A nanobody against Vps29 from Parabasalia

The surface that this nanobody covers on vacuolar protein sorting-associated protein 29 (Vps29) is made of several strands near the C-terminus and a neighbouring helix. It mixes aliphatic and aromatic side chains with charged ones and offers backbone groups for hydrogen bonding. All structures here are computed, and every verdict on binding comes from a prediction of interface quality, with nothing measured.

Target sequence: MLILVIGDLHIPSRSYSIPAVFKESLSTGKIHQILCTGNLCTRSEIEMLRKFCSDVQIVRGEFDEDDVTECEQLSVTVGSFKIGLVSSYTLIPSNDKARLAAKARELDADILAFGGGHQAGMYQKDGKLYINPGSATGAFCAENPEPRPSFILINIQGNSAITYIYTLEADGTMKVDKDVFQKEGEDE

Starting nanobody: EVQLVESGGGLVQPGGSLRLSCAASGVTGEKLAMGWFRQAPGKGREFVATHVINSDGDRTNYADSVKGRFTISRDNAGNSVYLQMNSLRAEDTAVYYCLFIILGGRGGGLPEDYWGQGTQVTVSS

Modelled complex:
């Protein structure tokens, strides 16, 4: 099952569109669910995401218009995994690892997705996976003034998740970084 | 069409060794990852090992139950993946499936999972 994690579009204020190569890749009907970390920033971008998959779950970004969503955290269950989604602007200091760990515990999440900083990345801590999809448009921010467009896919297979970070490089090539997250071997 | 053929399964005594092989043919896309899963009777398919291909180097991951006993490897072309299984135990008895994950198309396709049909490993005294 493929889960798309995407966010920080900042349309129209910082960008007009996600890359055409992303639209082409994501329009295949293979996406099971979309988890959006916010900053779209209008309802039109929700409709664009629905062209890739009808199941779109969104948490609010600090720059989203009021009619996008008011949700600041949620969780979904996919296979044996519980995936949490949290609005990064509620984390002080910004994307602090201790605050993220507290949110993952609060949501009882195996995987926690969050935005902000416009830098795609993933790390594992204390049996949990933490993922940031970066900016799907490559929108600038103070922490990362020249980000590359990126998104994350999670391929869930039983009690294993293979995570893919897609990054559109400056030369137009697509880079795909991969890692495996295994739930703890002790099912409890 | 991508086809995966597993081999190397069989009957072995506890403490013994086996080497599983999986050969891929018909691959036209970039290989992103390859690995091994297993399924014991009456249980779900569980993770055993993966070999992930990245631009900054390959990475391997193992289930806790097999760490130190099992080793995943591949040939240089990435057309075959292997699982060296040492110090085998009765609880390792399962059907072992290889997995290849291949990028569908170039420069922006989605990952696609390809599974073998499985090879039986039986560990009994």
């Amino acid at each position: 099952m493929l889960i798309l994690v995407i966010g920080d579009l900042h349309i129209p204020s910082r960008s007009y569109s996600i890359p055409a190569v992303f639209k082409e890749s994501l329009s295949t009907g293979k996406i099971h669910q979309i988890l959006c970390t916010g900053n779209l920033c209008t309802r039109s971008e929700i409709e664009m995401l629905r062209k890739f998959c009808s199941d779109v779950q969104i948490v609010r970004g600090e720059f989203d218009e009021d009619d996008v969503t008011e949700c600041e955290q949620l969780s979904v269950t996919v296979g044996s995994f519980k995936i949490g989604l949290v609005s990064s602007y509620t984390l002080i200091p910004s994307n602090d690892k201790a605050r993220l760990a507290a949110k993952a515990r609060e949501l009882d999440a195996d995987i926690l997705a969050f935005g902000g900083g416009h830098q795609a990345g993933m790390y594992q801590k204390d049996g949990k996976l933490y993922i940031n999809p970066g900016s799907a448009t490559g929108a600038f921010c103070a922490e990362n003034p020249e980000p590359r467009p990126s998104f994350i896919l999670i391929n869930i297979q039983g009690n294993s998740a293979i995570t893919y970070i897609y990054t559109l490089e400056a030369d137009g090539t697509m880079k795909v970084d991969k890692d495996v997250f295994q739930k703890e071997g002790e099912d409890e | 069409e991508v086809q995966l053929v597993e081999s190397g399964g069989g009957l072995v005594q506890p403490g013994g060794s086996l080497r599983l092989s999986c050969a891929a043919s018909g691959v036209t896309g970039e290989k992103l990852a390859m690995g091994w899963f297993r399924q014991a009777p009456g249980k779900g398919r569980e993770f055993v090992a993966t070999h992930v291909i990245n631009s900054d180097g390959d990475r391997t991951n193992y289930a806790d139950s097999v760490k130190g006993r099992f080793t995943i490897s591949r040939d240089n072309a990435g057309n075959s993946v292997y699982l060296q299984m040492n110090s085998l135990r009765a609880e390792d008895t399962a059907v072992y499936y290889c997995l290849f994950i291949i990028l569908g198309g170039r420069g922006g396709g989605l990952p696609e999972d390809y599974w073998g049909q499985g090879t039986q490993v039986t560990v009994s005294s």

Residues are numbered sequentially along each chain, without an antibody numbering scheme. Each mutant carries replacements in the nanobody and is compared with the baseline, the best design so far.

1. The first mutant combines p.Ile53Pro in CDR2 with p.Leu103Pro in CDR3. Ile53 hydrogen bonds through its backbone to target Lys178, while Leu103 only grazes target Tyr166. The mutant ranks far worse, and no reliable complex emerges. Proline lacks an amide hydrogen and restricts the backbone, so it could disrupt the CDR2 bond or distort CDR3. Either replacement may be responsible.

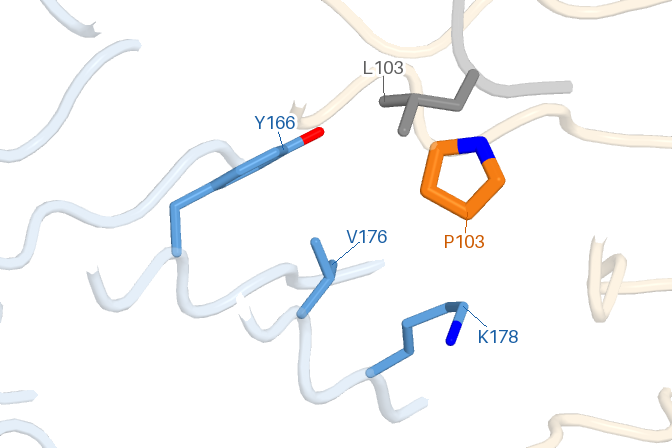
The p.Leu103Pro site near target Tyr166, Val176 and Lys178, with the old side chain gray, the new one orange and target residues blue. Each close-up shows one of several predicted models, with close polar atoms joined by dashes; a bond that most other predictions lack is treated as absent in the text.

2. Next, p.Leu103Arg is paired with p.Ser55Arg in CDR2, where the serine lightly brushes target Lys175 and Asp177. This design ranks far better and becomes the baseline. Arg55 rests against Lys175, Arg103 lies along target Met174 and hydrogen bonds to its backbone, and binder Leu110 gains contact with target Leu153. Longer side chains apparently bridge gaps at both sites, although their contributions cannot be separated.

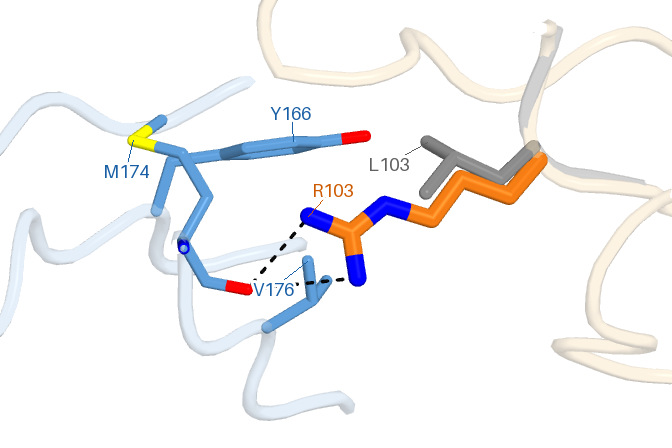
The p.Leu103Arg site with target Tyr166, Met174 and Val176.

3. The replacement p.Val52Ile enlarges a CDR2 residue that sits against target Lys178 and Val180. The result ranks worse. Ile52 keeps Lys178 but trades Val180 for target Ile162, which suggests that valine already fills the space and an extra carbon disturbs the fit.

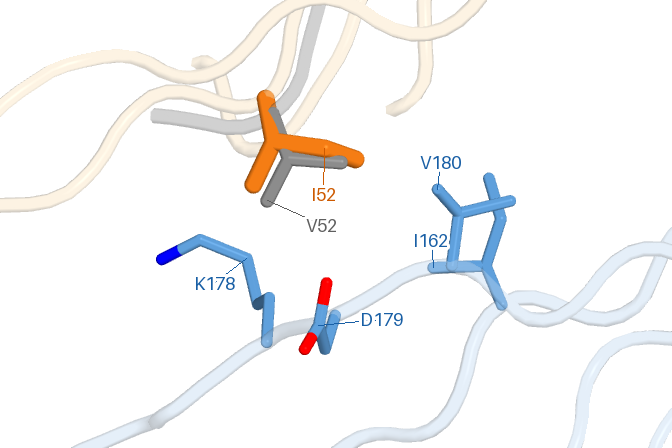
The p.Val52Ile site with target Ile162, Lys178, Asp179 and Val180.

4. Two aspartates enter CDR3 through p.Gly107Asp and p.Leu110Asp. Gly107 skims target Val21, Glu24 and Ser25, and Leu110 nestles against target Ser25 and Leu153. The pair ranks far worse, leaving the nanobody without a dependable placement. Burying a carboxylate beside Leu153 is probably costly, and Asp107 could also be repelled by Glu24.

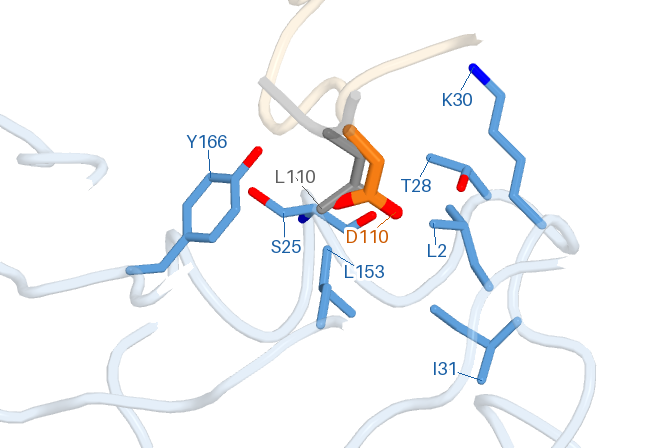
The p.Leu110Asp mutant laid onto the earlier pose, near target Leu2, Ser25, Lys30 and Leu153.

5. This mutant joins p.Leu32Arg in CDR1 with p.Arg103Glu. Leu32 contacts target Tyr164 and Lys178, and Arg103 holds the backbone of target Met174. It ranks far worse, and the binding geometry is uncertain. Arg32 would bring positive charge close to Lys178, while glutamate cannot donate a hydrogen bond as arginine does. Either could account for the loss.

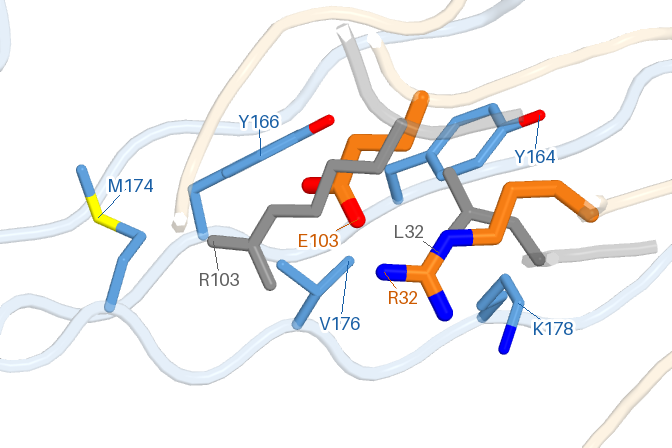
The p.Leu32Arg and p.Arg103Glu sites with target Tyr164, Tyr166, Met174, Val176 and Lys178.

6. In CDR2, p.Asn54Tyr replaces an asparagine that leans on target Lys178 and hydrogen bonds to its backbone. The outcome is a far worse ranking. The nanobody docks differently, with Tyr54 touching and hydrogen bonding to target Glu143. The compact amide seems to anchor CDR2 in a way that a bulky ring cannot.

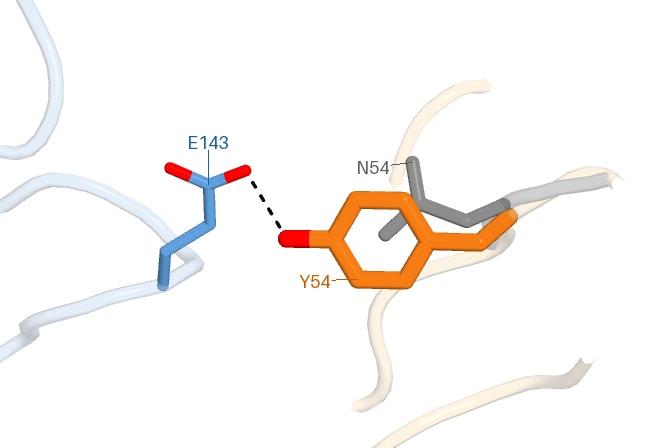
The p.Asn54Tyr site beside target Glu143, with the old binder laid onto the new pose.

7. With p.Pro111Phe, an aromatic ring takes the place of a CDR3 proline seated among target Leu153, Tyr164 and Tyr166. The mutant ranks worse. Phe111 reaches target Leu2 and Asn155 but leaves Tyr166, and binder Phe47 gains target Val180. Meanwhile binder Gly109 loses its backbone bond to Tyr166, and binder Leu32 parts from Tyr164. The larger residue probably gains its contacts by displacing its neighbours.

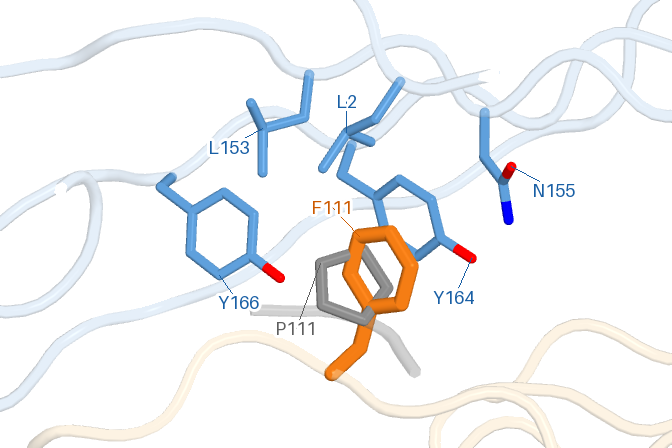
The p.Pro111Phe site with target Leu2, Leu153, Asn155, Tyr164 and Tyr166.

8. Two arginines change together in p.Arg59Val and p.Arg103Lys. In the baseline, Arg59 of CDR2 has only glancing contact with target Lys178 and Asp179, whereas Arg103 is bonded to target Met174. This combination ranks far worse. Val59 finds no lasting partner, and Lys103 merely brushes Met174 and Val176. Positive charge alone may be insufficient at position 103, although removing Arg59 from the vicinity of Asp179 could also matter.

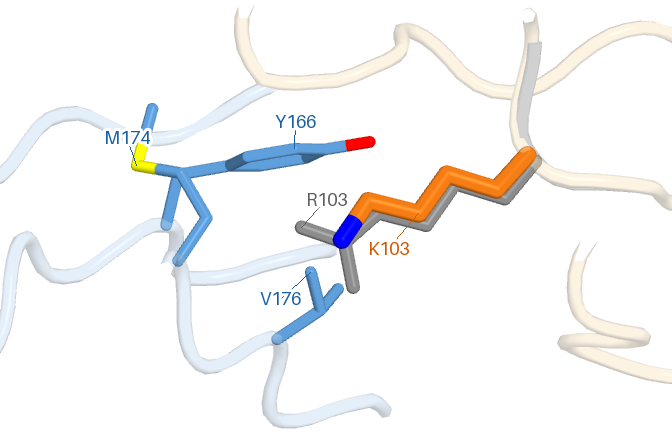
The p.Arg103Lys site with target Tyr166, Met174 and Val176.

9. Here p.Arg103Leu restores the original leucine in place of the Met174 partner, and p.Glu30Pro alters a CDR1 residue just within reach of target Lys178. The design ranks worse than the baseline. Pro30 makes no stable contact, Leu103 settles against target Tyr166, and binder Leu110 loses target Leu153. This is consistent with Arg103 helping to position CDR3, but the proline confounds the comparison.

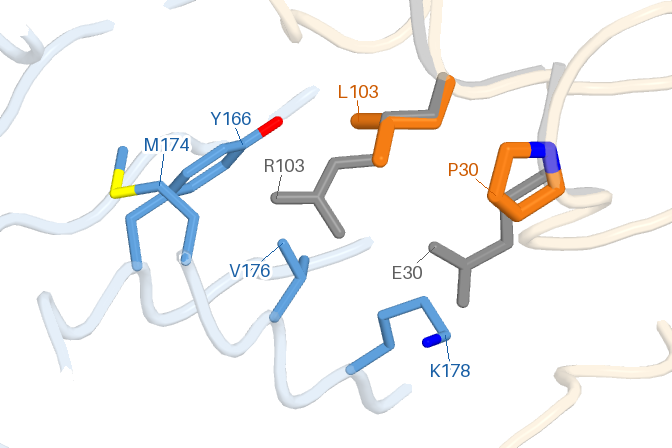
The p.Arg103Leu and p.Glu30Pro sites with target Tyr166, Met174, Val176 and Lys178.

10. The single replacement p.Leu110Thr puts a smaller, more polar residue where leucine meets target Ser25 and Leu153. A worse ranking follows. The nanobody shifts, Thr110 meets target Phe63, and framework Phe37 comes away from target Gln157. Leucine's nonpolar bulk probably helps hold CDR3 between helix and strands.

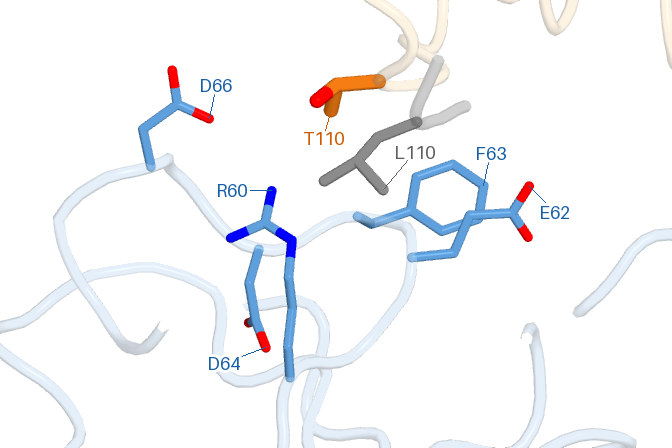
The p.Leu110Thr site near target Arg60, Glu62, Phe63, Asp64 and Asp66, with the old binder laid onto the new pose.

11. The same leucine changes in p.Leu110Ile, now with p.Asp113Gln, which replaces a CDR3 residue hydrogen bonded to target Asn155 and Gln157. Together they rank far worse and yield no trustworthy complex. Isoleucine branches nearer the backbone than leucine, and glutamine is longer than aspartate and uncharged. Either difference might spoil a close fit.

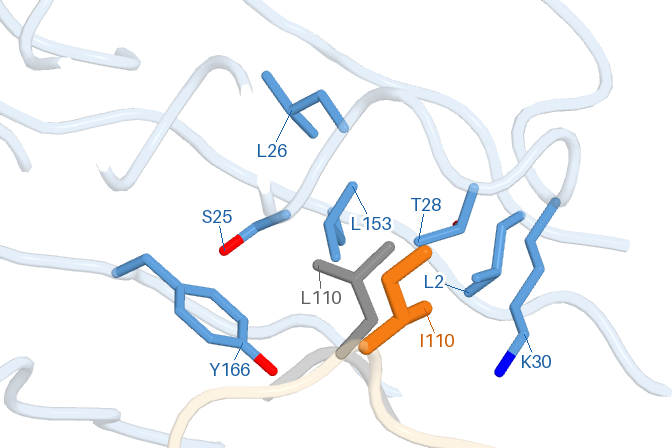
The p.Leu110Ile mutant laid onto the earlier pose, near target Leu2, Ser25, Leu26, Leu153 and Tyr166.

12. The replacements p.Leu32Ile and p.Arg59Thr affect the leucine against target Tyr164 and Lys178 and the arginine loosely adjoining target Lys178 and Asp179. The mutant ranks far worse, with no well-defined docking. Altered branching at position 32 or lost charge at position 59 may be the cause. Both mutants lacking Arg59 fare badly, but each carries a second replacement.

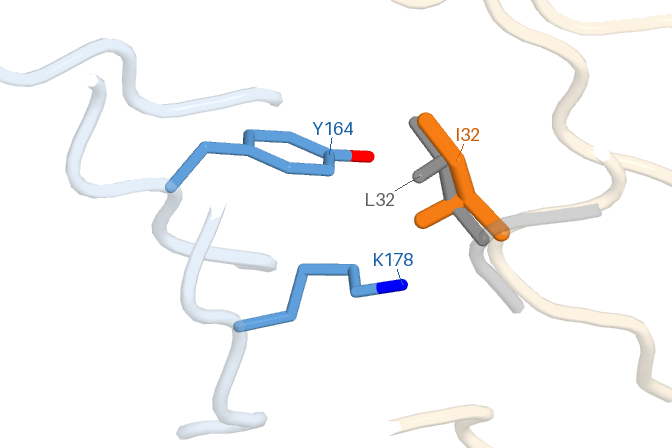
The p.Leu32Ile site with target Tyr164 and Lys178.

13. In p.Ile53Trp, a large aromatic residue replaces the isoleucine whose backbone bonds to target Lys178. It ranks better and is carried forward alongside Arg55 and Arg103. Trp53 preserves that bond, and binder Leu32 gains target Val176. The ring adds no evident target contact of its own, so any benefit is presumably indirect, perhaps through the seating of CDR1.

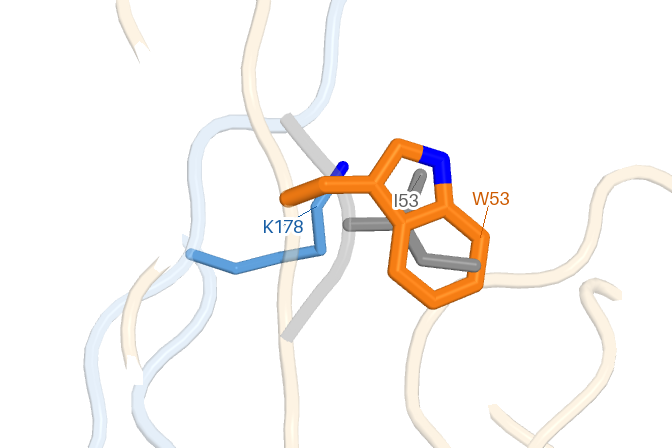
The p.Ile53Trp site with target Lys178.

14. The replacement p.Glu30Arg reverses the charge of the CDR1 residue at the fringe of target Lys178. Against the new baseline it ranks far worse. Arg30 has no persistent target contact, and binder Leu32 loses target Val176. Glutamate may provide a loose attraction to Lys178 that proline removes and arginine turns into repulsion, though the contacts alone do not explain so large a drop.

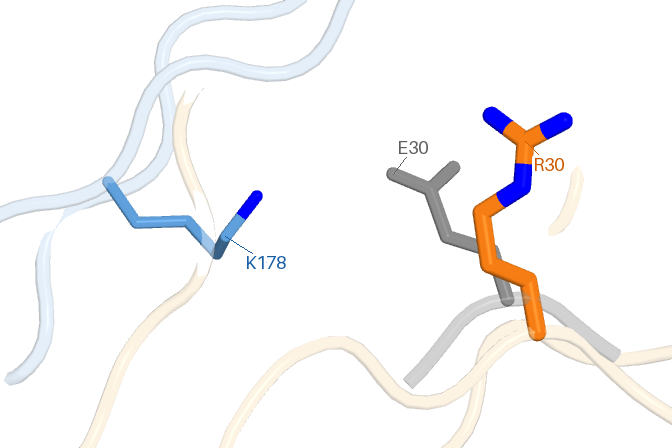
The p.Glu30Arg site with target Lys178.

15. In CDR3, p.Gly109Tyr adds a side chain to a glycine whose backbone bonds to target Tyr166. This mutant ranks worse. Tyr109 retains the bond and touches target Val21, Ser25 and Met174, while binder Arg55 forms a salt bridge with target Asp177 and binder Pro111 reaches target Leu2. However, binder Arg103 no longer lies against Met174, Gly108 loses its bond to Ser25, and Leu110 leaves Leu153. The ring seems to crowd out contacts worth more than those it adds.

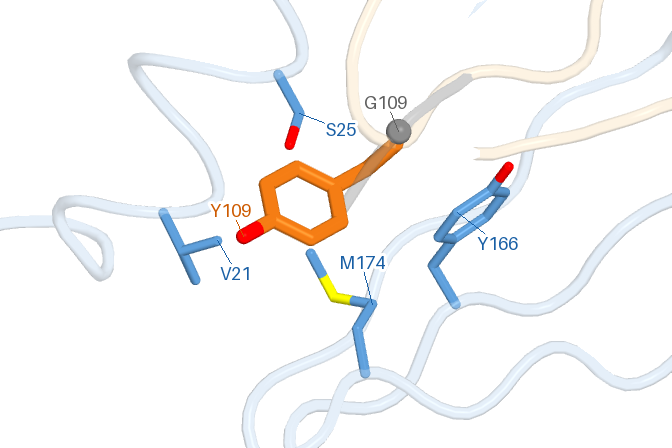
The p.Gly109Tyr site with target Val21, Ser25, Tyr166 and Met174.

The best design is mutant 13, which carries p.Ile53Trp, p.Ser55Arg and p.Leu103Arg. It ranks far better than the start, and its interface is predicted with confidence.

Final nanobody: EVQLVESGGGLVQPGGSLRLSCAASGVTGEKLAMGWFRQAPGKGREFVATHVWNRDGDRTNYADSVKGRFTISRDNAGNSVYLQMNSLRAEDTAVYYCLFIIRGGRGGGLPEDYWGQGTQVTVSS

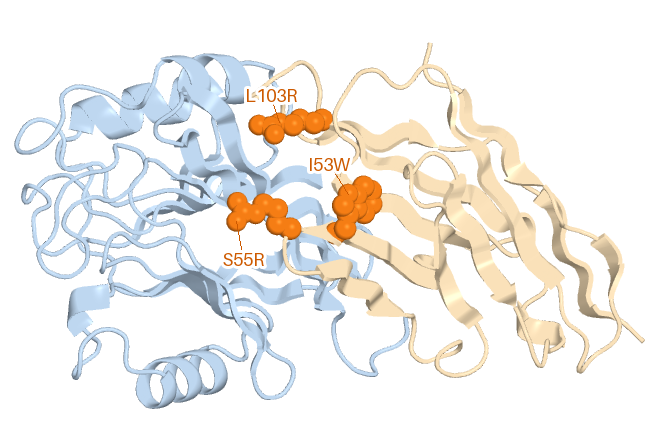
The final complex, with the target pale blue, the binder pale orange and side chains that differ from the start as orange spheres.

Along the target strand from Met174 to Val180, the predictions favor hydrogen bonds to the backbone, supplied by binder Asn54 at Lys178 and Arg103 at Met174. They prefer a compact valine at binder position 52 and tryptophan at 53, whose backbone also bonds to Lys178. Binder Leu32 covers target Tyr164 and Val176, with acidic Glu30 near Lys178 and basic Arg59 paired with Asp179. The case for Leu32, Arg59 and Arg103 rests on paired replacements, and the value of binder Arg55, close to the like charge of target Lys175, remains unresolved.

Around target Ser25, Leu153 and Tyr166, the predictions favor a closely fitted CDR3, with backbone bonds from Gly108 and Gly109 and nonpolar contact from Leu110 and Pro111. Beside these, binder Glu112 pairs with target Lys30, and binder Asp113 bonds to target Asn155 and Gln157. The changes to avoid, according to these models, are extra bulk at binder positions 52, 54, 109 and 111, a small polar residue at 110, and positive charge at 30.